Substitutions in a nanobody against a NifB/NifX family protein

The target is a NifB/NifX family molybdenum-iron cluster-binding protein from Butyricicoccus.

Target sequence: MKIAAAYDNGTVCQDFAQTKQFKLYTIEDDHISQMEIVDVAGDPAQCLKQHGAGLLVCGKLDMMQQMALIQAGIAPFPGAYGEADMQVGALFVRMLESEKQEKQQQDACPTPEEGGCASCAHRDACQEYGK

Starting nanobody, numbered sequentially along the chain: QVQLQESGGGLVQAGDSLRLSCAASGRISDSYAFGWFRQAPGKEREFVAGIKWGDLFIHYADFVKGRFTISRDNVKNTVYLQMNSLKPEDTAVYYCAATDRPDSFDPEEEYDYWGQGTQVTVSS

Here is the predicted structure of the unmutated complex.
């Protein structure tokens, strides 16, 4: 499986509609084993699907874009900024931590490095989202 | 400004192991990637292995086939290349290289900083 980032010269492209490239990250069991740049060809969601992307790190994403990605089988993680590699790496680390915590702890985010759950990229259990 | 210093090269016999080290100093951030390249006599320099962000991003050239392992000591800012089951065709000068935010690991053109190289010679 691959993680994709909406890519603009090293950083996450802030407006998904303007994205001209994706950076694709190949996932192994405990590391990211490959990075490559691809040009967006045609419909972005189909482009991502054809390259085997299951997750997308991106900037601003409107509701129609989000629906199109989800229908293509792609989980979007919008609102990211800064270095693409760092944002993708952080998402991957959180995914690995979530798998382990499913067996050990079930109440809160496991490592409040700066102030509890605010540091989590996925904070469903910590933020009042869905409450 | 990044400086790189390779060490650990030498003369070994086929089948032996050798560990190369690359000590990095200067202005280095977590976004830096490190690569090992090698150049045999009369051949172009080629990618061997790359690593970024501790051990989170790792890529190997196809010819490695599990014989070499790249690793990084985040405290010492040192990158290692553990080379096992060495063959005479592994004889080359091995270079450590570094760059900020590469698009991929493989192209040597991505790398801004280079060490002086260390000679590895594998006798049959």
């Amino acid at each position: 499986m691959k993680i994709a980032a909406a890519y603009d010269n090293g950083t996450v492209c802030q407006d998904f509609a303007q994205t001209k490239q994706f950076k694709l990250y190949t996932i192994e069991d405990d590391h990211i084993s490959q990075m490559e740049i691809v040009d967006v060809a045609g419909d972005p969601a189909q482009c991502l699907k054809q390259h085997g992307a299951g997750l997308l790190v991106c900037g601003k994403l409107d509701m129609m874009q989000q629906m199109a990605l989800i229908q293509a089988g792609i989980a979007p993680f919008p609102g990211a900024y800064g270095e693409a590699d760092m944002q993708v790496g952080a998402l991957f680390v959180r995914m690995l931590e979530s798998e382990k915590q499913e067996k050990q702890q079930q109440d809160a985010c496991p490592t409040p490095e700066e102030g509890g759950c605010a540091s989590c990229a996925h904070r469903d259990a910590c933020q009042e989202y869905g409450k | 400004q990044v400086q790189l210093q390779e060490s650990g090269g030498g003369l070994v016999q086929a089948g032996d192991s050798l560990r190369l080290s690359c000590a990095a100093s200067g202005r280095i951030s977590d976004s830096y990637a490190f690569g090992w390249f090698r150049q045999a006599p009369g051949k172009e320099r080629e990618f061997v292995a790359g690593i970024k962000w501790g051990d989170l991003f790792i890529h190997y050239a196809d010819f490695v086939k599990g014989r070499f392992t790249i690793s990084r000591d985040n405290v010492k800012n040192t990158v290692y290349l553990q080379m096992n089951s060495l063959k005479p065709e592994d004889t080359a000068v091995y270079y450590c290289a570094a760059t900020d935010r590469p698009d991929s690991f493989d192209p040597e053109e991505e790398y801004d900083y280079w060490g002086q190289g260390t000679q590895v010679t594998v006798s049959s």

All structures here are computed, and the binding outcomes are predictions drawn from them rather than measurements.

The first design carries Leu56Tyr in the nanobody's CDR2, and predicted binding is diminished. In the parent, the best design so far, Leu56 lies against the target's helical residues Gly89, Phe92 and Val93, while its backbone hydrogen-bonds to that of target Ile32. The tyrosine variant cannot be placed reliably, perhaps because its ring is too bulky for this spot.

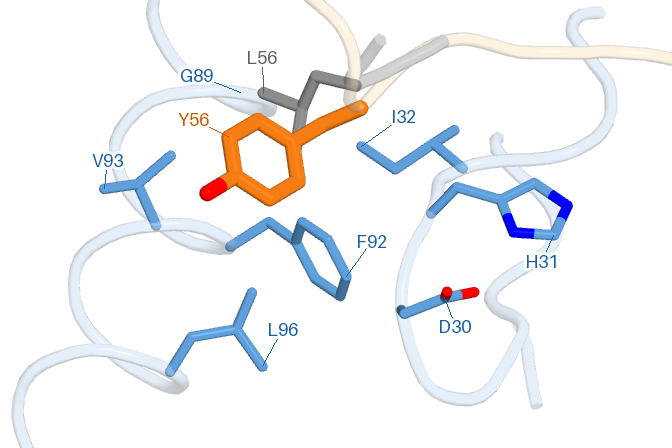
Leu56Tyr, with the old side chain in gray, the new one in orange, and target residues including Ile32, Gly89, Phe92 and Val93 in blue. Only one of the repeated predictions is pictured each time, with dashes for its possible hydrogen bonds; the text goes by what most predictions agree on, which may be fewer bonds.

Leu56Val is predicted to be about neutral for binding. Valine keeps the backbone bond to target Ile32 but no longer reaches the helix, and binder Asp103 gains a backbone hydrogen bond to target Lys23. A smaller branched hydrocarbon seems tolerable here, but it offers no advantage and leucine stays.

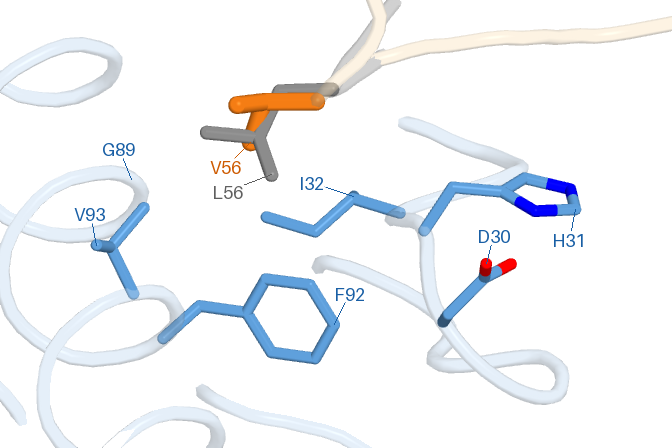
Leu56Val, shown with target Ile32, Gly89, Phe92 and Val93.

The next design combines Arg101Phe, Pro102Leu, Ser104Asn and Asp106Glu in CDR3, and the bottom line is improved predicted binding. Position 101 trades a salt bridge with target Glu83 for contact with target Gly10, a loop residue whose lack of a side chain can let a ring approach the backbone. Leu102 loses proline's backbone hydrogen bond to target Lys23, while binder Asp103 gains a salt bridge to that lysine. Position 104 still only grazes target Met35, and 106 still has no lasting contact. No single substitution can be credited, and all four pass into the new parent.

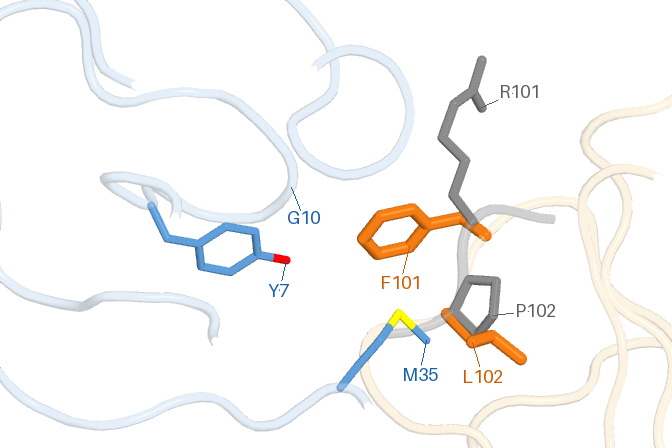
Arg101Phe and Pro102Leu near target Tyr7, Gly10 and Met35, with the old binder laid onto the new pose.

In the models, Tyr32Thr in the binder's CDR1 appears to compromise binding. Neither residue makes a persistent contact with the target, and the one gain, binder Leu102 settling against target Met35, does not explain the decline. The tyrosine may help support the binding loops, and it is retained.

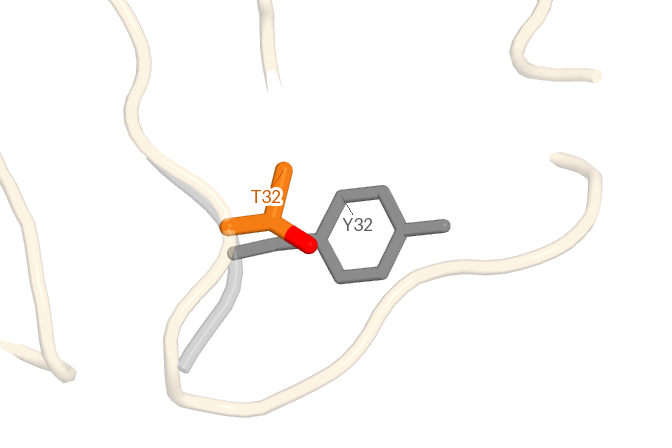
Tyr32Thr in the binder, with no target residue close enough to be drawn.

With Ile58Arg in CDR2, predicted binding is enhanced. Isoleucine rests against target His31 and shares a backbone hydrogen bond with target Ile32. Arginine preserves both, then adds a hydrogen bond to His31 and a salt bridge to target Asp30. Binder Lys52 also picks up contact with target Met35. Arginine probably suits this loop because its hydrocarbon stem can stand in for isoleucine while its charged tip reaches polar partners. This design becomes the parent.

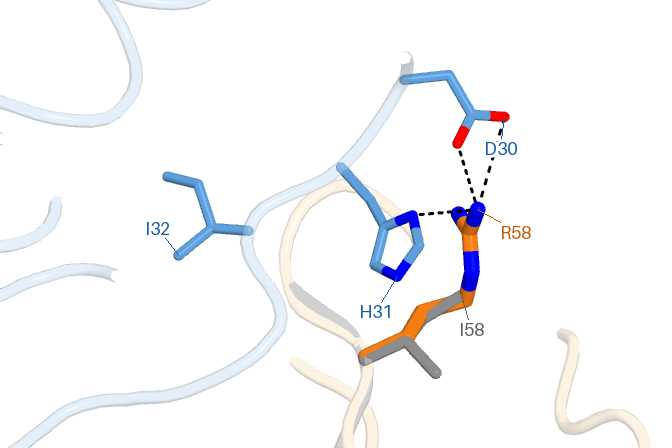
Ile58Arg beside target Asp30, His31 and Ile32.

Phe57Met is predicted to be strongly unfavorable for binding. The parent's ring sits among the target's strand residues Tyr25, Ile32 and Met35 and its helical Asp85, whereas the variant has no dependable bound arrangement. Methionine is also hydrophobic, so the loss suggests that the flat, rigid shape of phenylalanine matters. The parent is unchanged.

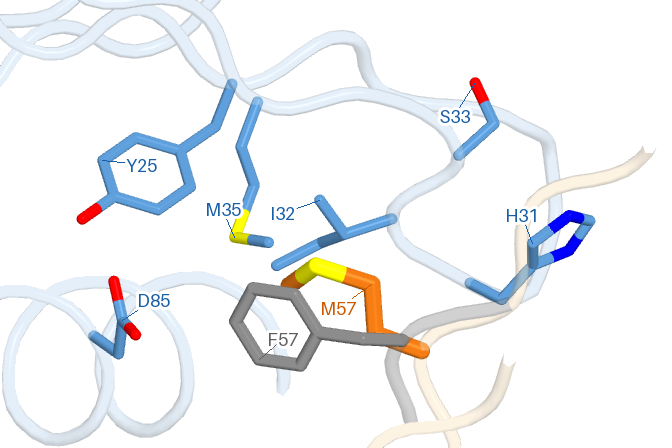
Phe57Met laid onto the earlier design's pose, among target Tyr25, Ile32, Met35 and Asp85.

For Leu56Phe, the computed result is much poorer binding. Leucine's fit against target Gly89, Phe92 and Val93 gives way to a complex too uncertain to interpret. Since phenylalanine has no hydroxyl, the ring itself is the likely difficulty it shares with tyrosine. Leucine is kept.

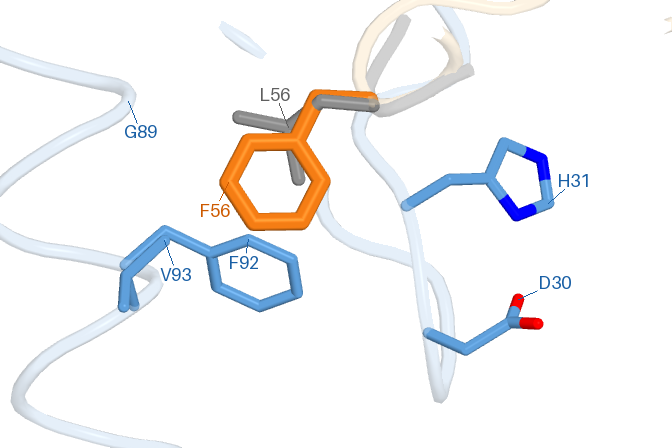
Leu56Phe near target Gly89, Phe92 and Val93.

According to the prediction, Trp53Phe in CDR2 appears to boost binding. Both rings lie against Asp85 and Met86 on the target helix, and the differences arise elsewhere. Binder Phe57 gains contact with target Gly89, and binder Leu102 and Asp103 form backbone hydrogen bonds to target Lys23. Meanwhile Asp103 loses its salt bridge to that lysine, and binder Lys52 leaves target Met35. The smaller ring may let the loops seat a little differently. Phe53 is carried forward.

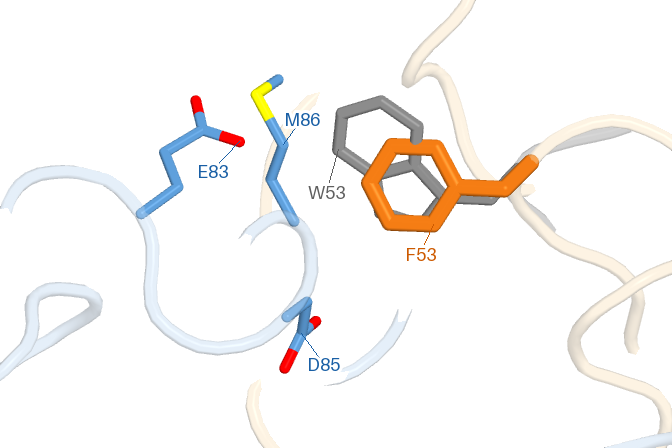
Trp53Phe beside target Glu83, Asp85 and Met86.

In the Phe57Leu design, predicted binding is greatly diminished. The parent's Phe57 touches target Tyr25, Ile32, Met35, Asp85 and Gly89, but leucine yields no trustworthy placement. Like methionine, it probably cannot fill the space between strands and helix as the ring does, and it is not adopted.

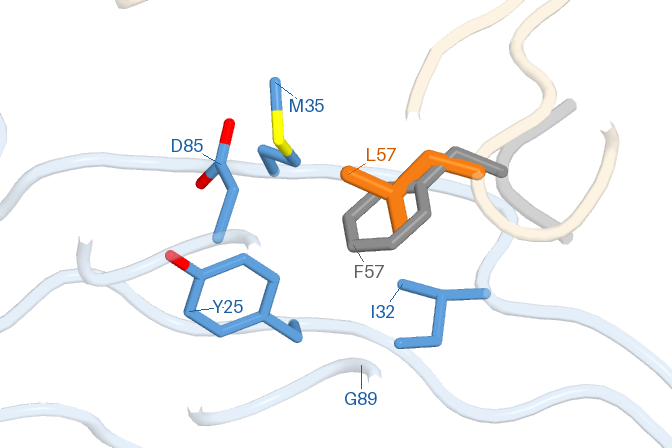
Phe57Leu among target Tyr25, Ile32, Met35, Asp85 and Gly89.

Leu56Phe, now made in the parent containing Phe53, is strongly unfavorable for modeled binding. The backbone bond to target Ile32 survives, and the ring meets target Phe92, Val93 and Leu96 but loses Gly89. Binder Phe53 shifts from target Asp85 to Gly89. At target Lys23, binder Leu102 loses its hydrogen bond and Asp103 regains its salt bridge. The extra bulk may push neighboring residues out of their preferred positions, and the parent stands.

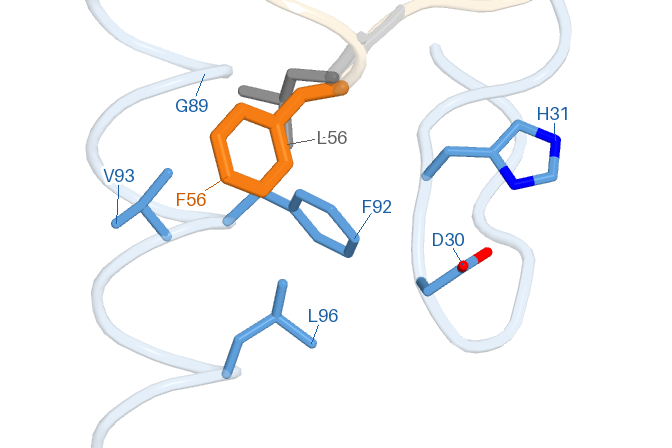
Leu56Phe with target Gly89, Phe92, Val93 and Leu96.

The bottom line on Phe57Tyr is much poorer predicted binding. Tyrosine keeps the contacts with target Tyr25, Ile32, Met35 and Asp85, and even hydrogen-bonds to the Asp85 backbone, but it loses Gly89. Target Lys23 again exchanges its hydrogen bond with binder Leu102 for a salt bridge with Asp103. A new hydrogen bond need not repay the cost of stripping water from a hydroxyl and fitting it into a tight site, which may be the problem here. Phenylalanine stays.

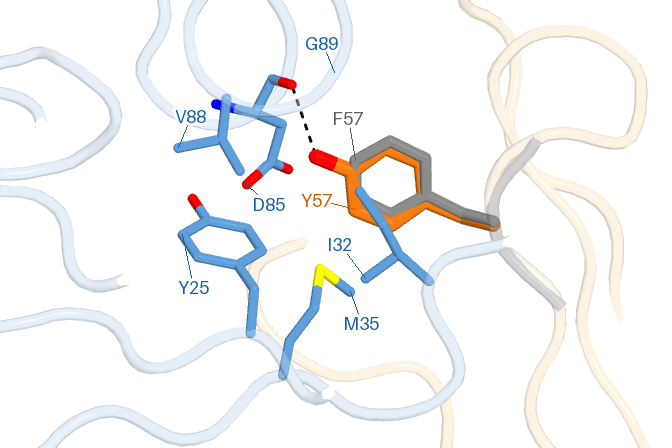
Phe57Tyr among target Tyr25, Ile32, Met35, Asp85, Val88 and Gly89.

Modeled together, Lys52Tyr, Phe57Leu, Phe101Gln and Asp103Leu appear to compromise binding severely. They remove the side chains that form a salt bridge with target Asp85 (Lys52), touch target Gly10 (Phe101) and hydrogen-bond to target Tyr7 (Asp103). No reliable complex emerges, and the set is dropped. Phe57Leu is very damaging alone, so this design says little about the other three.

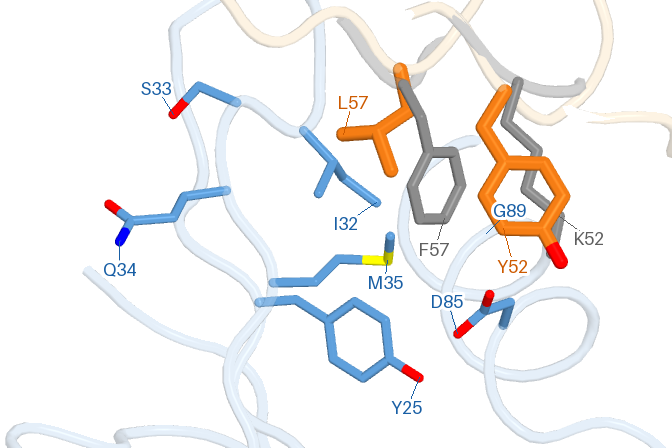
Phe57Leu and Lys52Tyr laid onto the earlier design's pose, near target Tyr25, Ile32, Met35 and Asp85.

Another design carries Phe53Gly, Arg58Ile, Phe101Lys and Asn104Ser, and its predicted binding is sharply diminished. Glycine gives up the ring's contacts with target Asp85 and Met86, and isoleucine forfeits the polar bonds to target Asp30 and His31. Lys101 hydrogen-bonds to target Asn9 in place of the Gly10 contact. Ser104 still only brushes target Met35, which binder Leu102 now leans on. The losses at 53 and 58 are plausible causes, though only 58 has been compared this way in isolation. None of the four is kept.

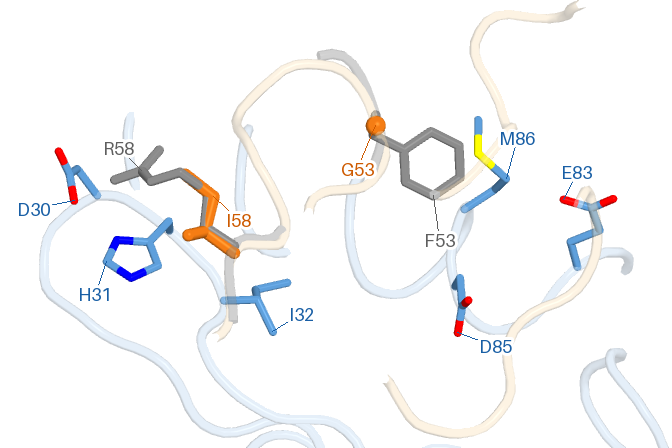
Arg58Ile and Phe53Gly, with target Asp30, His31, Ile32, Asp85 and Met86.

The combination of Ser31Ala, Phe53Leu, Phe101Met and Leu102Ile is predicted to be unfavorable for binding. Each new residue keeps its predecessor's target partners: Ala31 skims Glu83, Leu53 meets Asp85 and Met86, Met101 touches Gly10, and Ile102 bonds to Lys23. Only the backbone hydrogen bond from binder Asp103 to Lys23 disappears. The contacts explain little, although rings at 53 and 101 may cover these surfaces better. The parent remains.

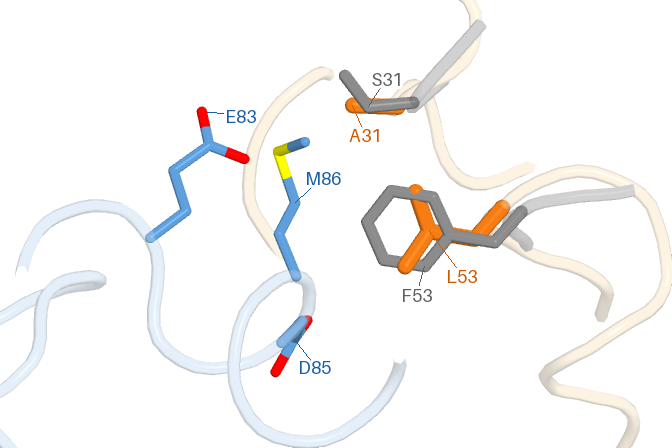
Phe53Leu and Ser31Ala near target Glu83, Asp85 and Met86.

For Ser31Arg, Leu56Ala, Phe57Trp and Phe105Tyr together, the expected result is much poorer binding. The design puts a long, charged side chain near target Glu83, shortens the one facing the helix, enlarges the ring at 57 and adds a hydroxyl where binder Phe105 meets target Met35. With no credible bound geometry, these effects cannot be separated, and the design is set aside.

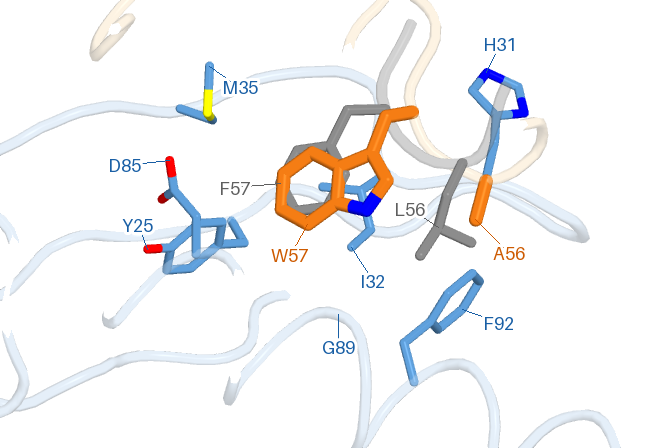
Phe57Trp and Leu56Ala, with target Tyr25, Ile32, Met35, Gly89 and Phe92.

In the models, Phe53Tyr, Leu56Pro, Phe57Tyr and Phe105Arg jointly appear to weaken binding greatly. Nonpolar side chains facing the target's helix and Met35 become more polar, and the nanobody finds no well-defined position. Proline also lacks an amide hydrogen and could disturb the backbone pairing with target Ile32. Phe57Tyr alone already causes a large loss, so the others' shares are unknown. Nothing is carried forward.

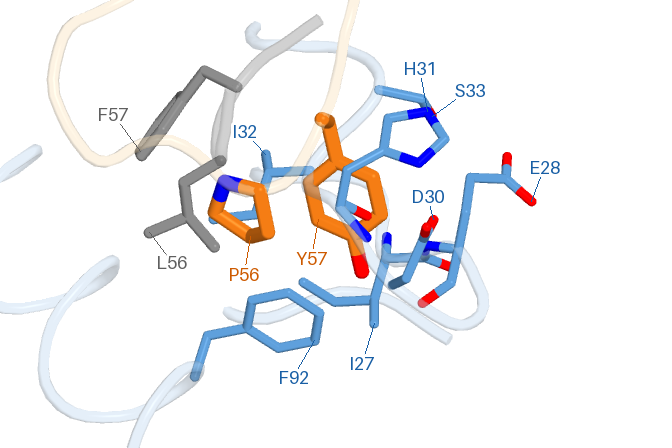
Phe57Tyr and Leu56Pro laid onto the earlier design's pose, near target His31, Ile32, Ser33 and Phe92.

With Leu56Ser, predicted binding is heavily diminished. Small, polar serine replaces the hydrocarbon that covers target Gly89, Phe92 and Val93, and the resulting complex is uncertain. Valine is tolerated in the starting design without those contacts, so the trouble may lie in polarity or loop shape as well as reach. Leucine is retained.

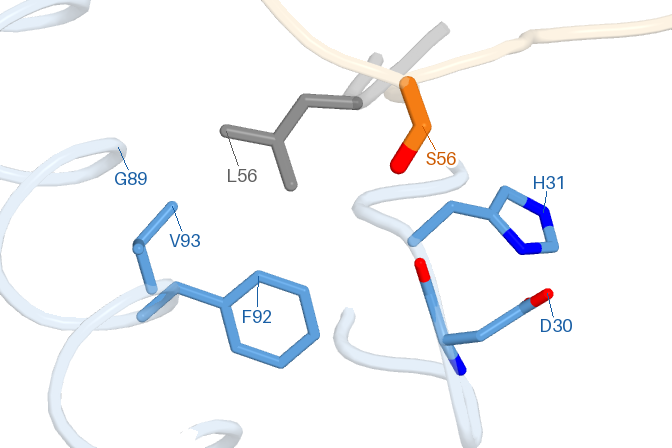
Leu56Ser laid onto the earlier design's pose, beside target Gly89, Phe92 and Val93.

The set Phe53Trp, Asp55Gly, Phe57Leu and Asp103Val is strongly unfavorable for computed binding. It restores the less favored ring at 53, repeats the damaging leucine at 57 and removes the carboxylate that bonds to target Tyr7. Binder Asp55 has only glancing contact with target His31, though glycine there could loosen CDR2. The model offers no firm placement from which to judge, and the parent stands.

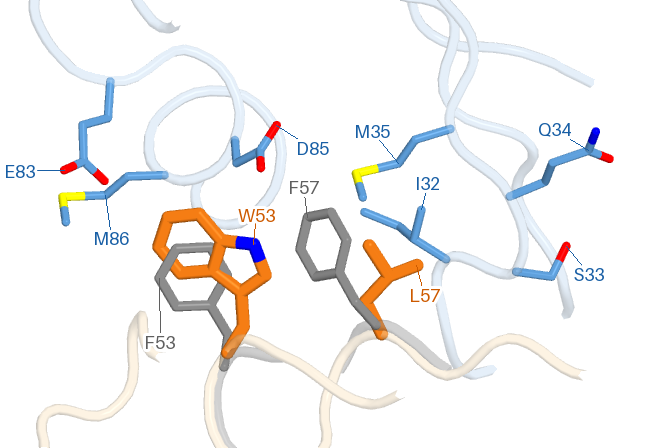
Phe57Leu and Phe53Trp laid onto the earlier design's pose, near target Ile32, Met35, Asp85 and Met86.

The best design overall carries Trp53Phe, Ile58Arg, Arg101Phe, Pro102Leu, Ser104Asn and Asp106Glu. It is predicted to bind far better than the starting nanobody, and its interface is modeled with confidence.

Final sequence: QVQLQESGGGLVQAGDSLRLSCAASGRISDSYAFGWFRQAPGKEREFVAGIKFGDLFRHYADFVKGRFTISRDNVKNTVYLQMNSLKPEDTAVYYCAATDFLDNFEPEEEYDYWGQGTQVTVSS

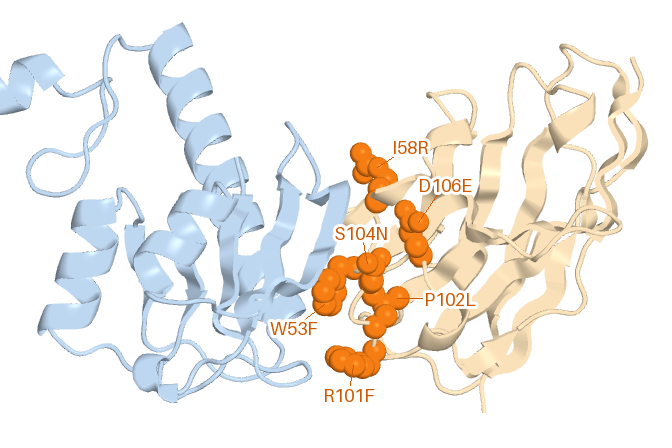
The whole final complex, with the target in pale blue, the binder in pale orange and the side chains that differ from the start as orange spheres.

Against this target, the predictions favor an interface built around CDR2. Binder position 57 calls for phenylalanine between the target's strands and helix, since methionine, leucine and even tyrosine all bring large losses. Position 56 suits a branched aliphatic residue, leucine or valine, with its backbone paired to target Ile32. Phenylalanine is preferred to tryptophan at 53, against target Asp85 and Met86, and arginine to isoleucine at 58, beside target Asp30 and His31. Binder Lys52 pairs with target Asp85 and binder His59 bonds to the backbone of target Ser33, although neither is tested alone.

In CDR3, the models favor Phe101, Leu102, Asn104 and Glu106 as a group, with Phe101 against target Gly10. Alongside them, binder Asp103 engages target Tyr7, Lys23 and Ile37, and binder Phe105 covers target Met35. The predictions argue against replacing Phe57, putting an aromatic ring or serine at 56, or assuming that a residue without target contacts, such as binder Tyr32, is free to change.